Fitting a small helical binder to a bacterial regulator

An exposed aromatic ring on a protein surface offers a binder something to bury, but the polar groups around it complicate the job, since covering them means displacing their water. That was the problem at this site on a putative bacterial transcriptional regulator, where a phenylalanine and a stretch of other nonpolar residues lie among charged side chains. Whether binding rose or fell with each change was a computational prediction, as were all the structures, and none of it was checked by measurement.

Target sequence: MKSFGDRLREARKAAGLTQEQLGFSLGVTKSSISAWENDRETPSFRLLPMLRVVLKRSLDDLVCGHVPSARLQEASPDYALQARDPHEQALLTRYRNMPARRREAVLELLKPDKG

Starting minibinder, 67 residues: SEAAREFRAMQRVHMEFMVKYERGLMTDEQFERITRIMLKYVKGGPKSVTEEERRELEELLEEVRRQ

The predicted pose of the binder on its target:
């Protein structure tokens, strides 16, 4: 599996930038870029929004090394909607295994109360 | 040298854009375009940038400085 530094180097080269030019774009030195690409350091969190814009790559690609988006359709499209604990996971699993009529009844039960 | 002084001057200008971007005052598209134009300038000097690109850079810099 490719490292963060390897993915960064590939993205930079694909964008047609030298290490010095990427450094200019992010307000850091060429030495900082080299350290990141050789896995000696990582960029600070505050640089990630600019990094993705400059390299035209998602942070899922750069930071996580994720597969093409077609395979990510199985993952939640919104991080906030992921099942977080064993009870939530069990609830989601049981819901998915219900017949359609029962799923509808569960959704009706879970509707918020009217004021 | 003169080239080194010009590079540092362009760095200072670019850092103004970076600060505004971090504050949410520039769109992704604006930041990308400004950065691309400034990299052209740094790589090839004033003649490598078209008059339209120069005007766009100046207009965005003035807008950013007003914010």
């Amino acid at each position: 599996m490719k490292s963060f530094g390897d993915r960064l180097r590939e993205a930079r080269k694909a964008a047609g930038l030298t290490q010095e030019q990427l450094g200019f774009s992010l307000g850091v030195t060429k030495s900082s870029i080299s350290a990141w690409e050789n896995d000696r350091e990582t960029p600070s969190f505050r640089l990630l929004p600019m990094l993705r814009v400059v390299l035209k790559r998602s942070l899922d690609d750069l930071v996580c090394g994720h597969v093409p988006s077609a395979r990510l359709q199985e993952a939640s499209p919104d991080y906030a909607l992921q099942a977080r604990d064993p009870h939530e996971q069990a609830l989601l699993t049981r819901y998915r295994n219900m017949p359609a009529r029962r799923r509808e009844a569960v959704l009706e039960l879970l509707k918020p109360d009217k004021g | 040298s003169e080239a080194a002084r010009e590079f540092r001057a362009m760095q200072r200008v670019h850092m103004e854009f970076m600060v505004k971007y971090e504050r949410g005052l520039m769109t992704d598209e604006q930041f990308e375009r400004i950065t691309r134009i400034m990299l052209k300038y740094v790589k090839g000097g004033p003649k490598s940038v078209t008059e339209e690109e120069r005007r766009e850079l100046e207009e965005l810099l003035e807008e950013v400085r007003r914010q």

The binder laid two helices across the site. Its F7, M10, Q11, H14, M38, L39 and V42 gathered around target F24, while M18, Y21 and F31 met target M50. Binder E22, D28 and E32 formed salt bridges to target R46, R52 and K56, respectively. Each variant was compared with the reference, meaning the best design up to that point. Edits always refer to binder residues.

V13I/E22Q was predicted to decrease affinity. Position 13, in the first helix, had no lasting contact with the target as either valine or isoleucine. The uncharged Q22 still lay against target M50 but gave up the salt bridge to R46, and binder M10 lost touch with target F24. This variant alone could not show which edit was responsible.

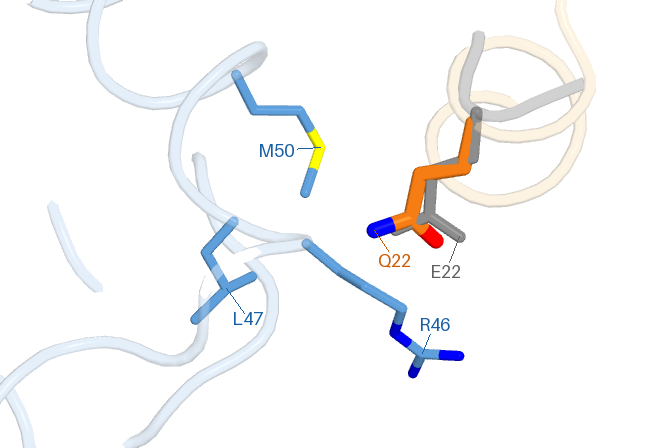
E22Q beside target R46, L47 and M50, with the old side chain in gray, the new one in orange and target residues in blue. These views use one predicted model apiece and draw its polar contacts as dashes; the discussion ignores those that don't recur across predictions.

M18I was predicted to increase affinity. In the first helix, methionine had touched target L26, G27 and M50, whereas isoleucine kept only the two hydrophobic side chains, L26 and M50. A branched, less flexible residue may fill that space with less freedom to lose on binding. This variant became the reference.

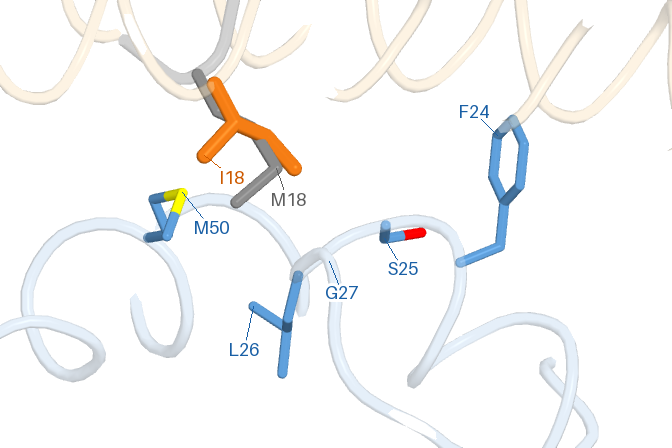
M18I with target F24, S25, L26, G27 and M50.

E22Q by itself was predicted to be neutral. Glutamine again stayed against target M50 without the salt bridge to R46, suggesting that the charge pair added little. That cast suspicion on V13I, or the combination, in the earlier variant, although the reference had since changed.

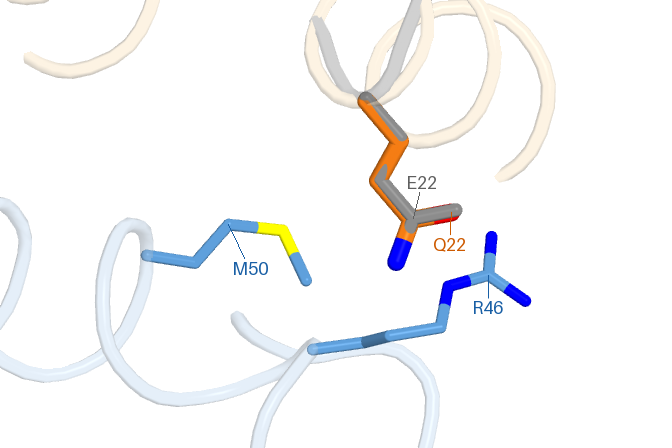
E22Q next to target R46 and M50.

Y21I/K43H was predicted to destabilize the complex greatly. Y21 in the first helix had rested on target P49 and M50, and K43 in the second on target Q21. The variant could not be placed reliably on the target, so its contacts were unknown. Losing a broad ring or a long, charged side chain could each have mattered.

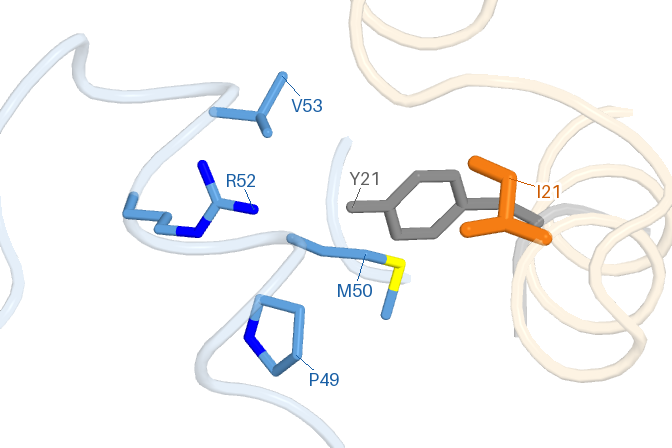
Y21I near target P49, M50, R52 and V53, with the variant laid onto the earlier design's pose.

F7Y/E32A was predicted to be beneficial. Like the phenylalanine it replaced, Y7 lay against target E20 and F24, now with a hydroxyl that may suit this partly polar spot. In the second helix, A32 only grazed target V53, where glutamate had contacted both V53 and K56 and formed a salt bridge with the latter. Alanine's preference for helices might have helped, but neither edit could be credited alone. Both were carried into the new reference, along with M18I.

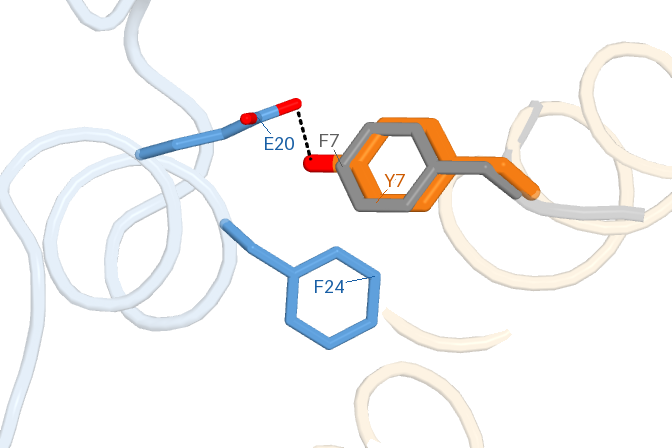
F7Y against target E20 and F24.

With H14M/Y21F, predicted affinity decreased. M14, in the first helix, still touched target F24 and S25 but could not make histidine's hydrogen bond to the S25 backbone. F21 preserved the contacts with target P49 and M50, and binder F31 picked up one with target V53. The missing hydrogen bond was the likelier cause.

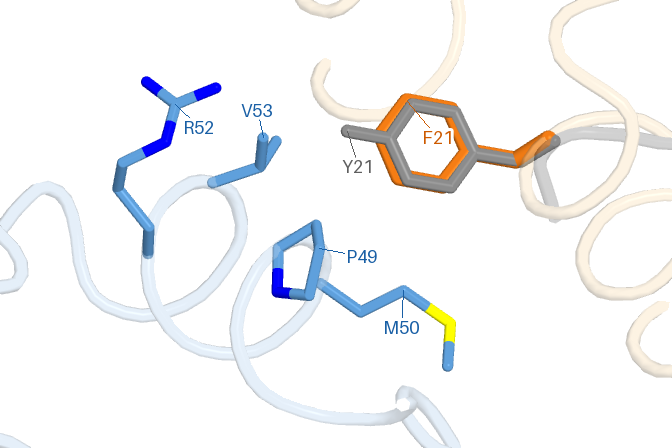
Y21F with target P49, M50, R52 and V53.

H14M alone was also predicted to be deleterious. The same hydrogen bond disappeared, while contact with target F24 and S25 remained and binder F31 again reached target V53. A covered backbone group generally needs a polar partner, which histidine can supply and methionine does poorly.

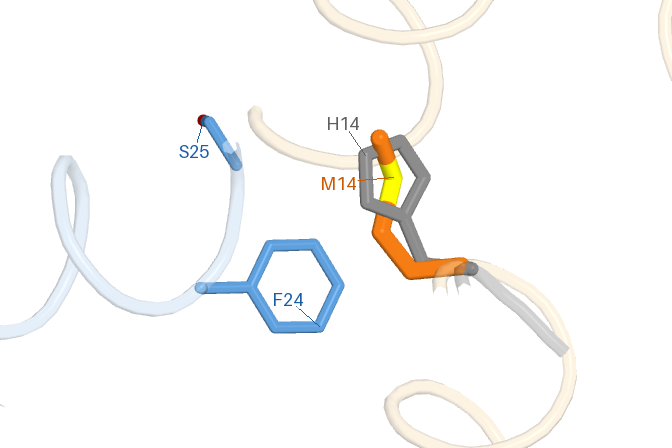
H14M beside target F24 and S25.

M10L/Y21F left predicted affinity about the same. Leucine took over methionine's contact with target F24, and phenylalanine sat on target P49 and M50 as tyrosine had. Both edits preserved nonpolar bulk, and the tyrosine hydroxyl appeared dispensable. The reference was kept.

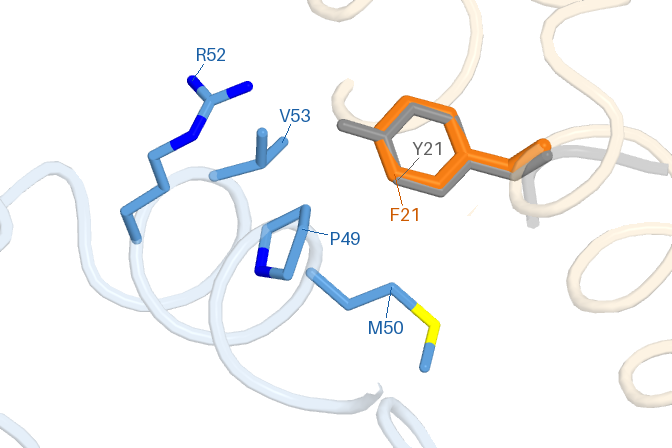
Y21F near target P49, M50, R52 and V53.

Y21F/E22Q was predicted to be neutral. The ring stayed on target P49 and M50, and Q22 kept its contact with M50 while dropping the salt bridge to R46. Binder M15 also reached target G27. In this part of the interface, packing seemed to count for more than the hydroxyl or the charge.

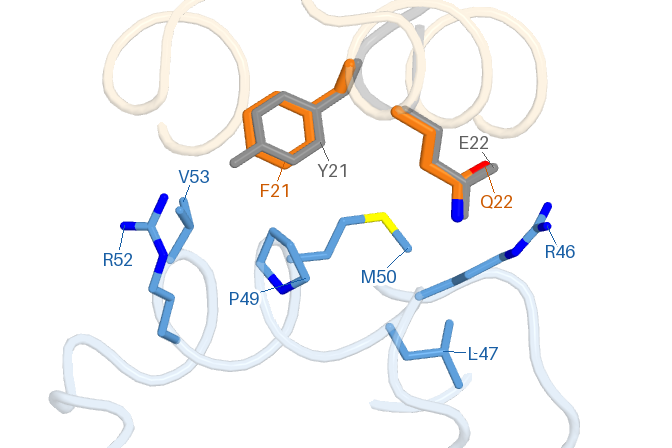
Y21F/E22Q with target R46, L47, P49, M50, R52 and V53.

T35N produced a large decrease in predicted affinity. Threonine in the second helix had fitted against target S25, but asparagine made no persistent contact with the target. The size of the effect suggests a close fit that suited threonine's compact, branched shape and was upset by the more polar amide, though one lost contact may not explain it all.

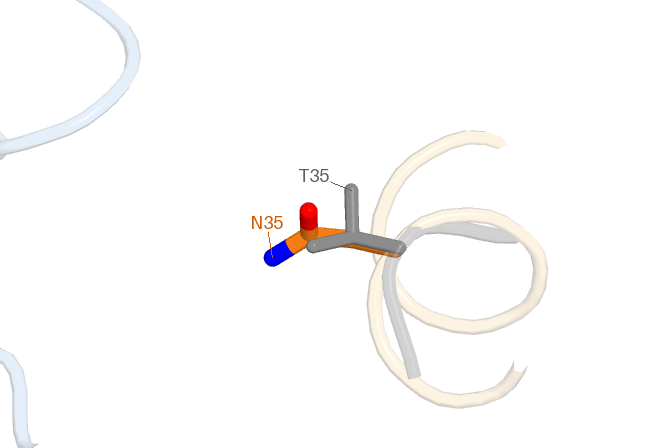
T35N, with the old binder laid onto the new pose and no target residue close enough to be drawn.

F31S was predicted to be strongly deleterious. The phenylalanine had extended from the second helix onto target M50, and with serine there, no reliable binding arrangement emerged. Replacing a large ring with a small polar group probably left a hydrophobic gap, and may also have loosened the packing between the binder's own helices.

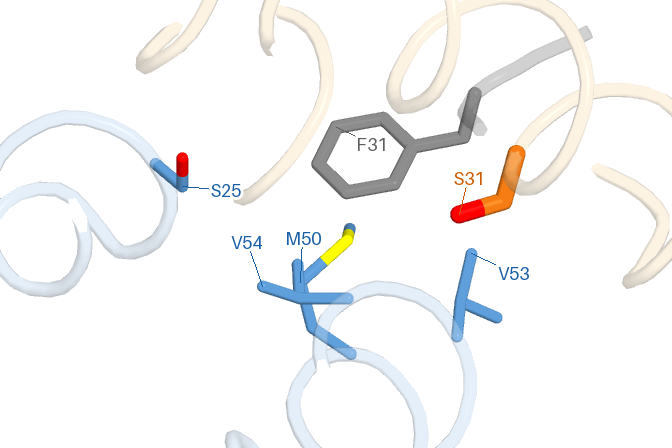
F31S with target S25, M50, V53 and V54.

For A3R/E22Q, predicted affinity was essentially unchanged. Position 3, near the start of the first helix, made no steady contact with the target before or after. Q22 stayed on target M50 and this time formed a hydrogen bond to R46 in place of the salt bridge, with no evident advantage.

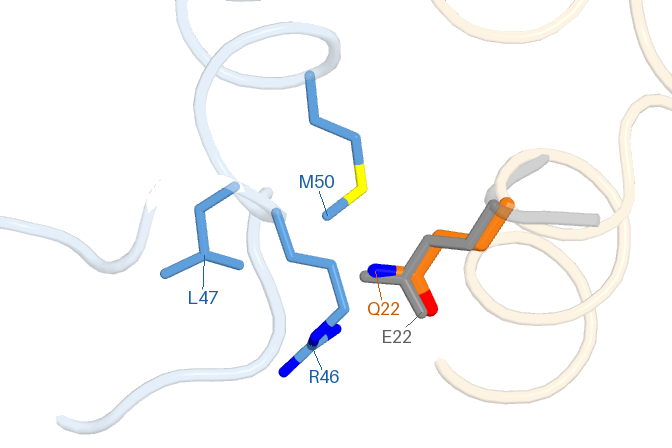
E22Q alongside target R46, L47 and M50.

E22D/M38L was predicted to destabilize the complex. Aspartate kept the negative charge but, being a carbon shorter, only brushed target R46 and no longer touched M50. L38, in the second helix, contacted target F24 as methionine had. Since glutamine was tolerated at position 22, lost reach is a plausible explanation, although a poorer fit of leucine could not be excluded.

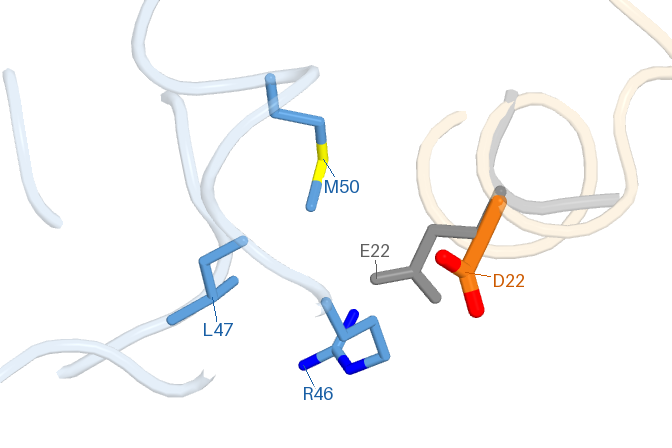
E22D near target R46, L47 and M50.

E22Q, tried alone on the current reference, was again predicted to be neutral. Contact with target M50 survived, the salt bridge to R46 did not, and binder M15 touched target G27. This supported the idea that length mattered more than charge at position 22.

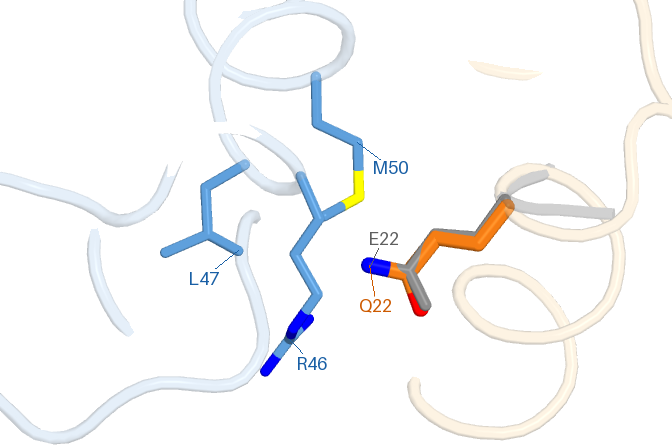
E22Q with target R46, L47 and M50.

I18M/A32E, which restored two starting residues, was predicted to decrease affinity. M18 added target G27 to its contacts with L26 and M50, E32 regained its packing on target V53 and salt bridge to K56, and binder Y21 formed a hydrogen bond to target R52. However, binder H14 lost its hydrogen bond to the target S25 backbone. The result fitted the earlier preference for I18 and the apparent value of that bond, though it did not separate the two edits.

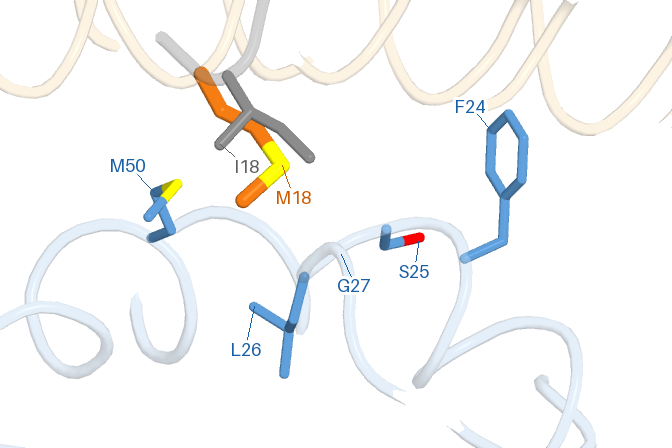
I18M with target F24, S25, L26, G27 and M50.

H14V/E22Q was predicted to lower affinity sharply. Valine still touched target F24 and S25 but offered no hydrogen bond to the backbone. Q22 kept target M50 and lost the R46 salt bridge, while binder M15 and F31 gained contacts with target G27 and V53, respectively. Because E22Q alone had been neutral on this reference, H14V was the probable cause. Valine is smaller than methionine and less at home in a helix, which may explain the larger loss.

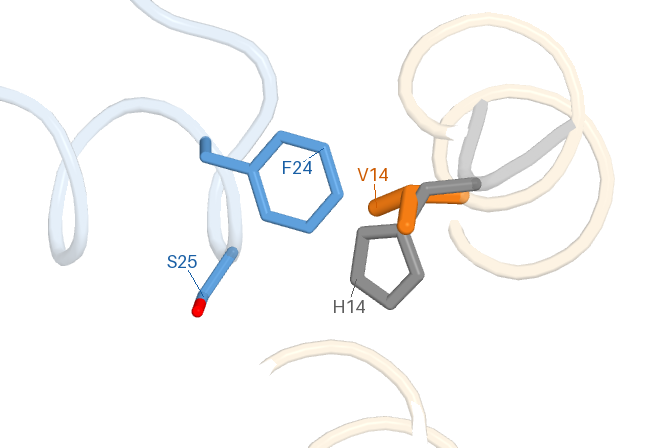
H14V beside target F24 and S25.

The best design overall was F7Y/M18I/E32A. It had a confidently modelled interface and a large predicted increase in affinity over the start.

Final sequence: SEAAREYRAMQRVHMEFIVKYERGLMTDEQFARITRIMLKYVKGGPKSVTEEERRELEELLEEVRRQ

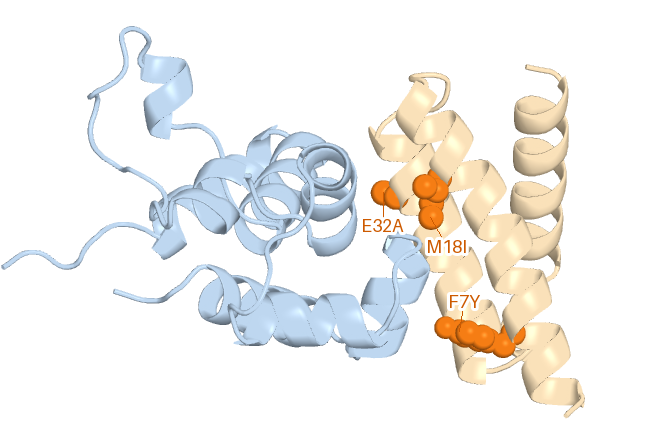
The whole final complex, with the target in pale blue, the binder in pale orange and the side chains that differ from the start as orange spheres.

The predictions favor a binder that surrounds target F24 with mostly nonpolar side chains and keeps histidine at position 14 to hydrogen bond with the target S25 backbone. They favor threonine at 35 against S25, isoleucine at 18 against target L26 and M50, and an aromatic ring at 31 on M50. Position 21 accepted tyrosine or phenylalanine over target P49 and M50, and position 22 accepted glutamate or glutamine, both long enough to reach M50. Y7 and A32 were favored as a pair.

The predictions argue against methionine or valine at 14, asparagine at 35 and serine at 31. Isoleucine at 21 and aspartate at 22 are also suspect, though each was tried only alongside another edit. The salt bridges to target R46 and K56 appeared expendable, so neither seems worth pursuing at the cost of close packing or the backbone hydrogen bond.